Minibinder variants against the antiterminator GlpP

Target, the glycerol-3-phosphate responsive antiterminator GlpP from Halanaerobiales: MSYLAKILNQSPVIAAVKSISDIQKVPEKINVILILYTDIFYLEKMIDLAVAKDLLVLLHVDLFKGLSRDEYGIKYLAQKTGIDGIVSTKGYLIKAAKKHNLIAVQRLFILDSSAFEKALRIVNDAQPDFIEVLPGLVYPRIAKKLRRRINQPLIAGGMIEKTKDIDDILAAKAIAISTSNKKLWTYRNY

Starting binder, 65 residues: GPSDDDRDADGGLTRAERADEDEKKRKAMEHAERRVRVIRKVMPGADNNPEPRALMSQTLEKLAQ

Predicted structure:
């Protein structure tokens, strides 16, 4: 079990952030952030602040600006920036992350049966460390079907609005949720 | 000039190359230490858990390559 999975078991809310201001607002109980988008000019400042707050950092690379979206860009992120892992919809970036010792989170949009079967093929080919399922609000309804076909830890993200939504997702055996809704960053898993 | 060879007698790293390698090792250790601090914060009994030591050992092994 990876160190990220161990932390998420105890601290299952990932703060999804878009700015330095968002990182400043991350409460002490949160231990993992997901940077939704940034660029080569701001990444170091965001990482420095996350380090100062003892936060583990996932970077959504699909919207990152200033590096090629290929193995060289991933290699740079792994060797020069201090991030812990990446989130991507692109299987080839997942493979590159694993090769360069970054935690690799495969993001999947599961909107219908066709998307579900395509998602399974992507996961089988890329072998991610974690899977993030969107929309997270509907995760409880598909959780059993999904967990029957895959073994990776599951993160639910998107459209999560209330603490009850988090309760339902965690009861459906997701390891964590990801949310940019700051009101939910104070959620307590009791 | 005839004495402009900065490379050591063994053909190893220059002084500048050694300094760069040392800085890379320092940064890698800094991030490994941060990961250990987060693990210990979240799981106080993790001091008896080999996972934090494994992270530190992996970092050192990668730097030795």
């Amino acid at each position: 079990m990876s160190y990220l999975a161990k932390i998420l078991n105890q601290s299952p809310v990932i703060a999804a952030v878009k700015s330095i201001s968002d990182i400043q607002k991350v409460p002490e109980k949160i231990n993992v952030i997901l940077i939704l988008y940034t660029d080569i000019f701001y990444l170091e400042k965001m990482i420095d602040l996350a380090v100062a707050k003892d936060l583990l950092v996932l970077l959504h690379v699909d919207l990152f600006k200033g590096l090629s979206r290929d193995e060289y860009g991933i290699k740079y992120l792994a060797q020069k920036t201090g991030i812990d892992g990446i989130v991507s919809t692109k299987g080839y970036l997942i493979k590159a992350a694993k090769k360069h010792n970054l935690i690799a989170v495969q993001r999947l949009f599961i909107l219908d049966s066709s998307a579900f079967e395509k998602a399974l093929r992507i996961v089988n080919d890329a072998q991610p460390d974690f899977i993030e399922v969107l929309p997270g609000l509907v995760y409880p309804r598909i959780a059993k079907k999904l967990r029957r076909r895959i073994n990776q830890p599951l993160i639910a993200g998107g459209m999560i609005e209330k603490t009850k939504d988090i309760d339902d997702i965690l009861a459906a055996k997701a390891i964590a949720i990801s949310t940019s809704n700051k009101k939910l960053w104070t959620y307590r898993n009791y | 000039g005839p004495s402009d060879d900065d490379r050591d007698a063994d053909g190893g790293l220059t002084r500048a190359e050694r300094a760069d390698e040392d800085e890379k090792k320092r940064k890698a250790m800094e991030h490994a230490e941060r990961r250990v601090r987060v693990i210990r914060k979240v799981m106080p009994g993790a001091d008896n858990n080999p996972e934090p030591r494994a992270l530190m050992s992996q970092t050192l092994e990668k730097l030795a390559q």

The site combines a target helix carrying Y3, K6, I7 and Q10, strand residue L56, and loops around N31, D54 and G82 to D84, with Q79 and K80 at one end. The binder lays helix 1 across this surface, while its helix 2 reaches target Y3 and K6. All structures and binding changes here are computed, not measured.

Each trial alters the parent sequence, meaning the best binder so far. Target residues are marked as such, and all others belong to the binder.

1. Predicted binding for H31E/V38A shows a large decrease. In the parent sequence, these helix 1 residues both meet the target: H31 rests on target G82, and V38 sits among target I7, N31, D54 and L56. The variant cannot be placed reliably, so its contacts are unknown. Alanine may underfill the valine's site, and glutamate may suit the loop poorly, but their effects cannot be separated. Neither change is kept.

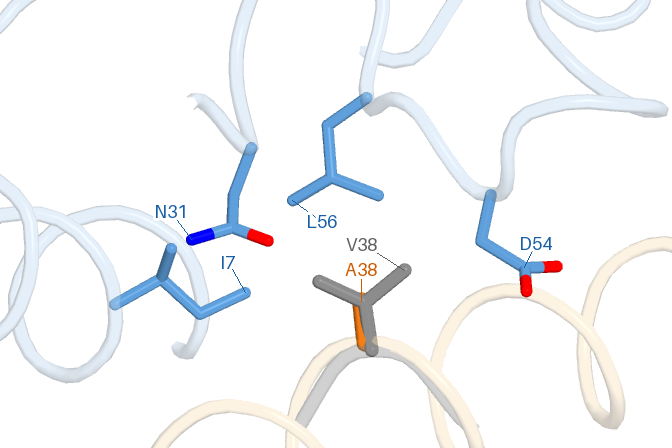
V38A beside target I7, N31, D54 and L56, with the old side chain gray, the new one orange and target residues blue. The close-ups each come from a single predicted structure, whose polar contacts are dashed; the discussion ignores those that don't recur across predictions.

2. With N49H, modelled binding stays about where it was. The loop asparagine only grazes target K6, whereas histidine lies against it. Elsewhere, K27 gains a salt bridge to target E44, and E30 meets target V51. These additions bring no clear benefit, and N49 stays.

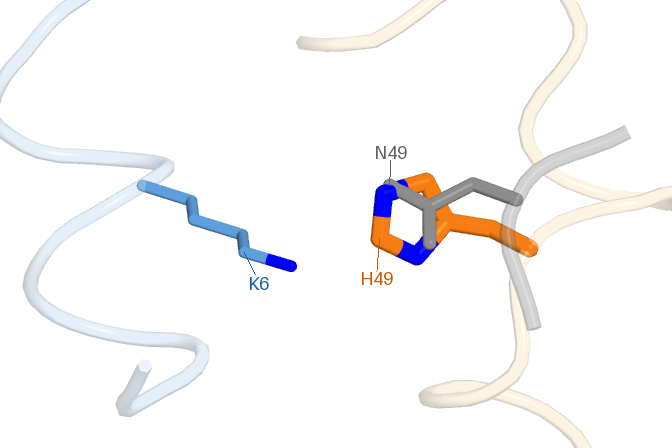
N49H beside target K6.

3. Under R35K, predicted binding goes down. R35, on helix 1, hydrogen-bonds to target Y3, lies against target Y3 and L56, and forms a salt bridge with target D84. No dependable bound arrangement emerges for the variant. Lysine keeps the charge but lacks arginine's flat, branched tip, so it may be unable to serve these partners together. The change is dropped.

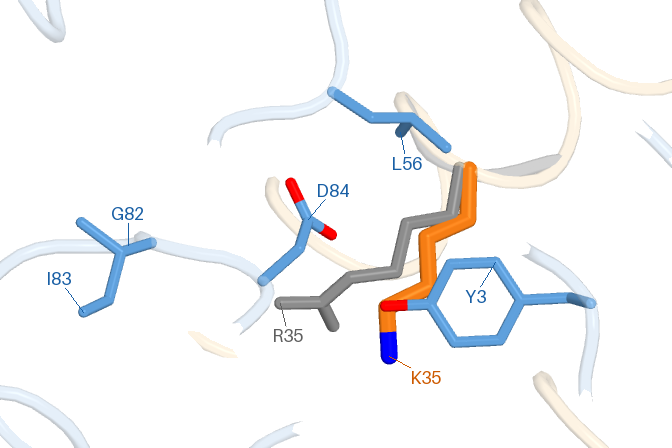
R35K with target Y3, L56 and D84.

4. H31K/M43Y is predicted to improve binding relative to the parent sequence. K31 retains the histidine's contact with target G82 and adds hydrogen bonds to the backbone of target A78, T81 and I83. Exposed carbonyl oxygens at the end of a helix are natural partners for lysine's positive tip. In the binder's loop, M43 touches only target K6, while Y43 also bonds to that residue's backbone and reaches target Q10. The binder shifts, and K24 trades its closeness to the like-charged target K80 for contact with target Q79. Either change could account for the gain, and both are carried forward.

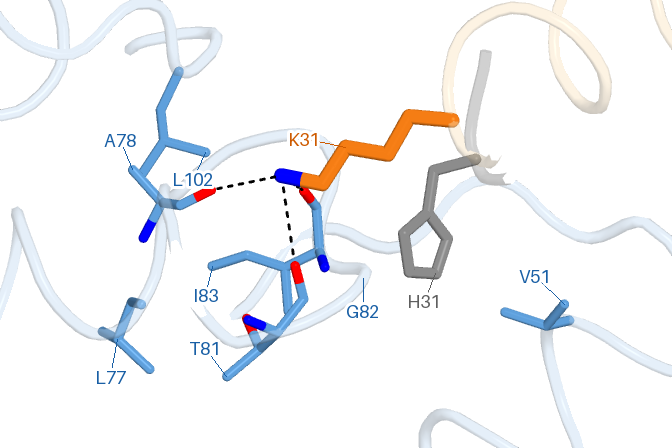
H31K with target A78, T81, G82 and I83.

5. Against the parent sequence, the K27I variant is expected to bind tighter. On helix 1, K27 hardly reaches target Q79 and K80, whereas isoleucine settles against target K80. A lysine's long carbon stem offers a nonpolar surface, so the gain plausibly comes from covering it while removing a nearby positive charge. I27 joins the parent sequence.

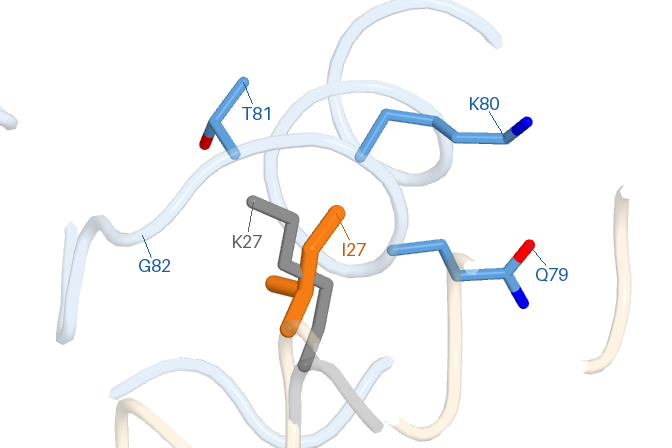
K27I near target Q79 and K80.

6. Computed binding for I27H shows a decrease. Histidine gives up the isoleucine's packing and only skims target Q79 and K80, and K31 loses its bond to the backbone of target T81. The more polar ring seems a poorer cover for the target lysine's stem. I27 stays.

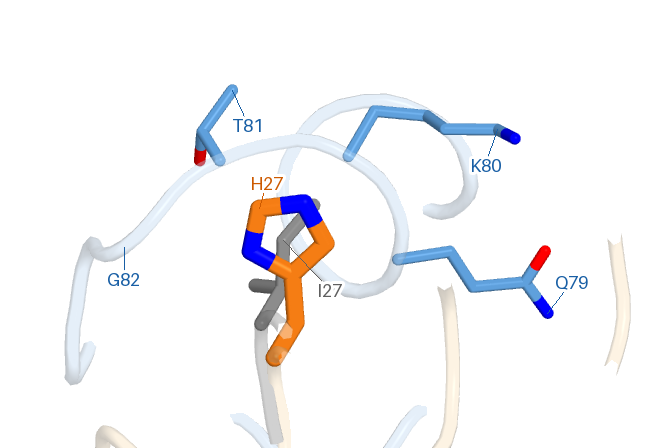
I27H near target Q79 and K80.

7. When it comes to R35A, predicted binding gets better. Alanine still touches target Y3 but gives up the hydrogen bond to it and the salt bridge to target D84. Meanwhile, T59 and L63 on helix 2 come into contact with target Y3. Removing a long side chain may let that helix close around the ring. This would also fit trial 3, where lysine retains much of the bulk. A35 is carried forward.

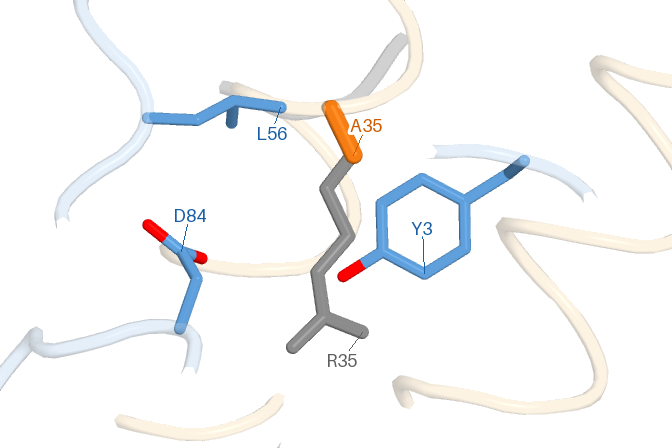
R35A with target Y3, L56 and D84.

8. With K24R, modelled binding more or less stays put. Both side chains lean on target Q79 from helix 1, and both are long and positive, so the interface is little altered. K24 stays.

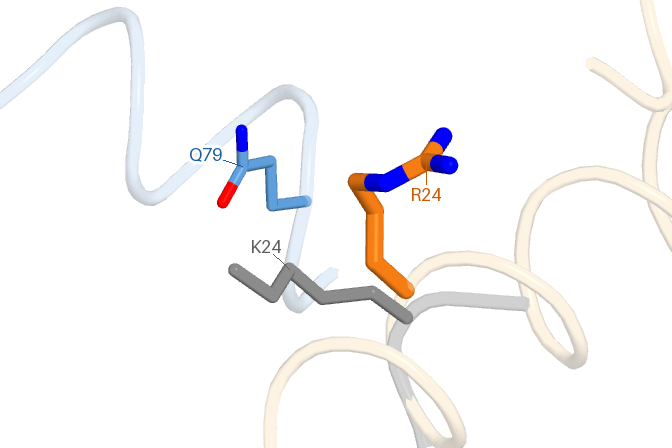
K24R beside target Q79.

9. P52L leaves predicted binding essentially unchanged from the parent sequence. The helix 2 proline has no consistent target partner, while leucine reaches target K6. However, K31 loses its bond to the backbone of target T81, and R37 loses its packing against target D54. Gain and losses may cancel, and P52 stays.

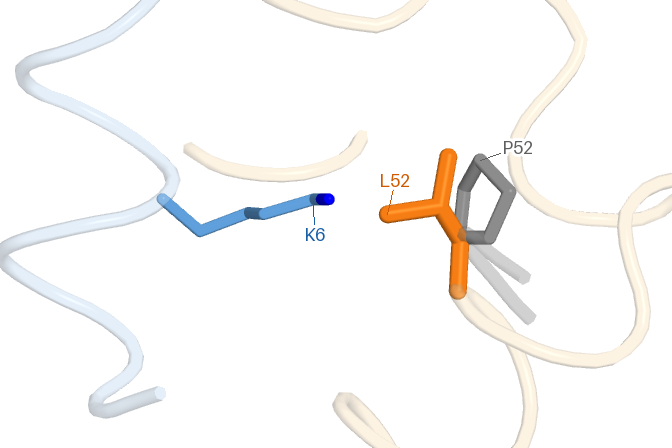
P52L beside target K6.

10. The K24Q variant and the parent sequence are expected to bind about equally. Glutamine keeps the contact with target Q79 and adds a hydrogen bond to it. Such a bond may be worth little where water can satisfy the same groups. The change is not kept.

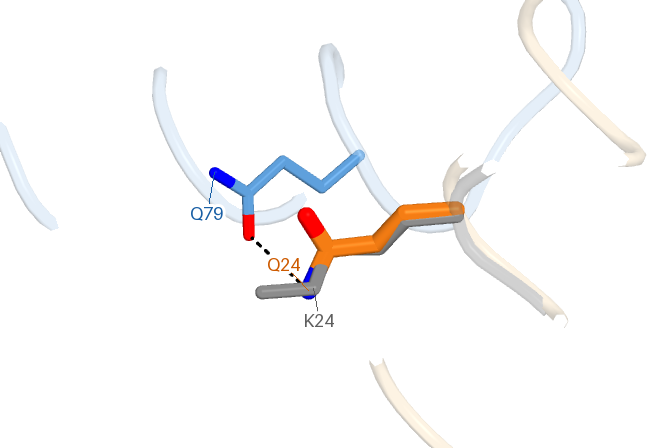
K24Q beside target Q79.

11. Predicted binding for T59Y decreases. Threonine and tyrosine both meet target Y3 from helix 2, and the variant adds a salt bridge between K41 and target E28. The contacts do not explain the loss, though a large ring may fit less easily here. T59 stays.

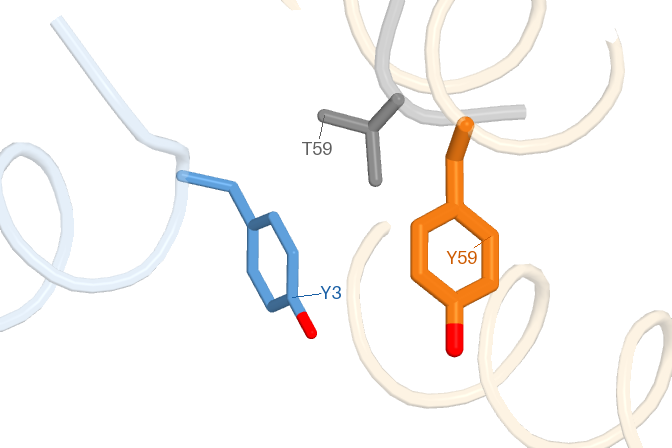
T59Y beside target Y3, with the old binder laid onto the new pose.

12. When it comes to K24R/I39L, modelled binding gets worse. Position 24 still touches target Q79, position 39 on helix 1 still touches target I7, and E23 gains a salt bridge to target K80. Since K24R alone is neutral in trial 8, I39L is the likelier cause. Leucine's different branching may matter, although the contacts show no defect. Both changes are dropped.

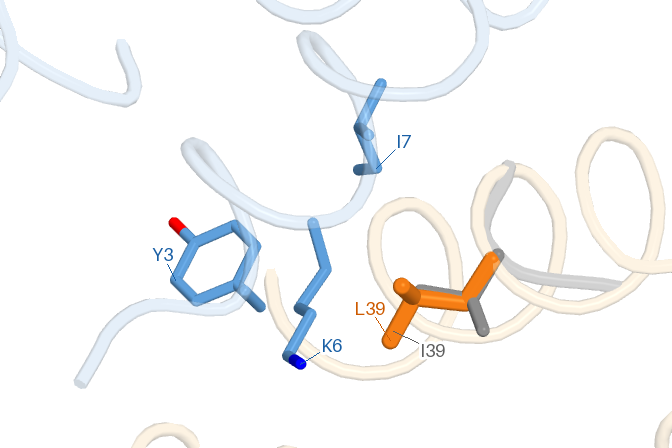
I39L with target Y3, K6 and I7.

13. Under I27Y/V38S, predicted binding goes down sharply. Y27 keeps the contact with target K80, bonds to its backbone and extends over target T81 and G82. E23 also pairs with target K80, and K41 rests on target N31. But where V38 touches target I7, N31 and L56, serine reaches only target I7. A small polar group probably serves this largely nonpolar patch badly, though this trial alone cannot assign the loss. Neither change is kept.

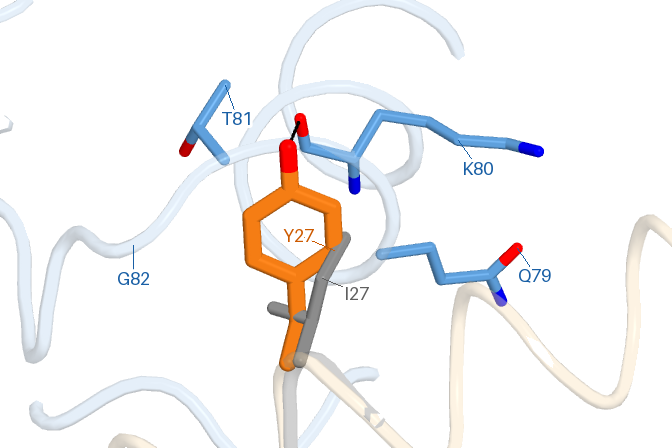
I27Y with target K80, T81 and G82.

14. V42L is predicted to weaken binding relative to the parent sequence. At the end of helix 1, valine contacts target I7 and Q10. Leucine keeps both and adds target S11, but V38 loses touch with target L56. The longer side chain may lift that part of the helix from its seat. V42 stays.

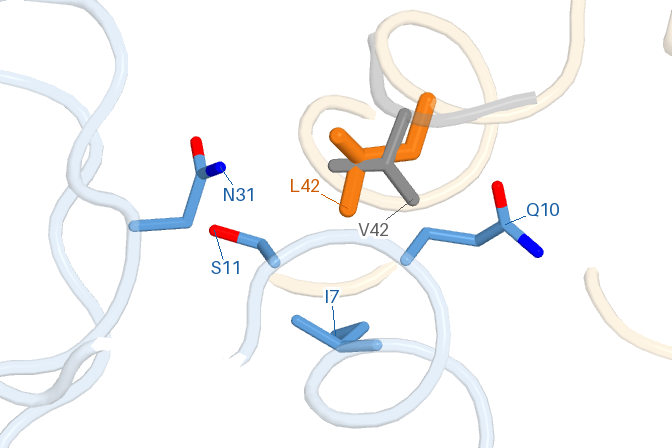
V42L with target I7, Q10 and S11.

15. The I27Y variant is expected to bind about as well as the parent sequence. Like isoleucine, tyrosine covers target K80. It also bonds to that residue's backbone and touches target T81, while E23 forms a salt bridge with target K80. These extras give no clear advantage, so I27 stays. The result points to V38S as the main cause of the loss in trial 13.

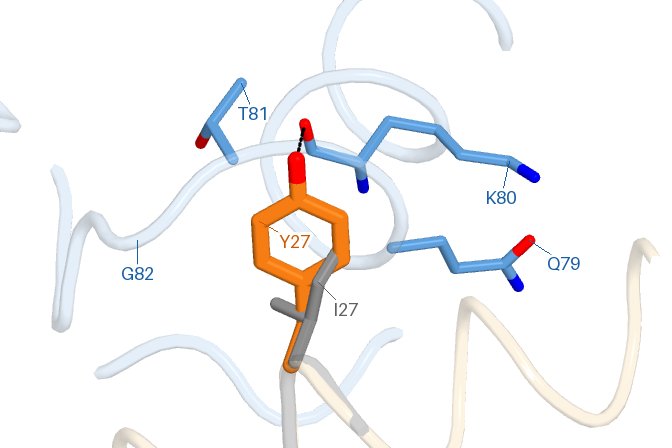
I27Y with target Q79, K80 and T81.

16. Computed binding for D20E/A35K shows a large decrease. Either acid at position 20 on helix 1 pairs with target K80, and lysine, like alanine, touches target Y3. However, T59 and L63 both lose target Y3. New contacts from V38 to target D54 and from K41 to target E28 and N31 do not compensate. Renewed bulk at position 35 probably holds helix 2 away, although D20E is not tested alone. Both changes are dropped.

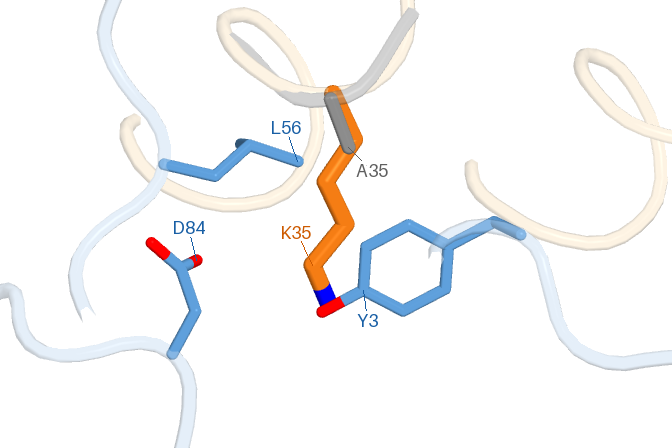
A35K with target Y3, L56 and D84.

The best design carries K27I/H31K/R35A/M43Y and is predicted to bind far better than the start: GPSDDDRDADGGLTRAERADEDEKKRIAMEKAERAVRVIRKVYPGADNNPEPRALMSQTLEKLAQ

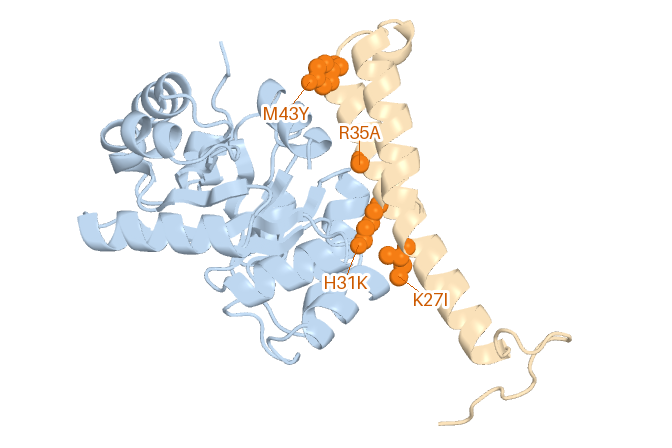
The whole final complex, with the target pale blue, the binder pale orange and side chains that differ from the start as orange spheres.

For this target, the predictions favor closely fitted, branched nonpolar side chains around target I7, supplied by V38, I39 and V42. They also favor a small residue at position 35, which appears to let T59 and L63 join L55 around target Y3. Position 27 does best with a side chain that covers target K80, either isoleucine or tyrosine. K31 and Y43, favored as a pair, both hydrogen-bond to the target backbone.

The modelled interface also has salt bridges from D20, R34 and R37 to target K80, D84 and D54 respectively, and hydrogen bonds from K41 to target E28 and N31, though no trial isolates their worth. Positions 24, 49 and 52 tolerate the changes tried.

The predictions argue against lysine at 35, histidine at 27, leucine at 42 and tyrosine at 59. With less certainty, they disfavor a smaller or polar residue at 38 and leucine at 39. An added contact often brings no predicted gain, especially when it disturbs existing packing.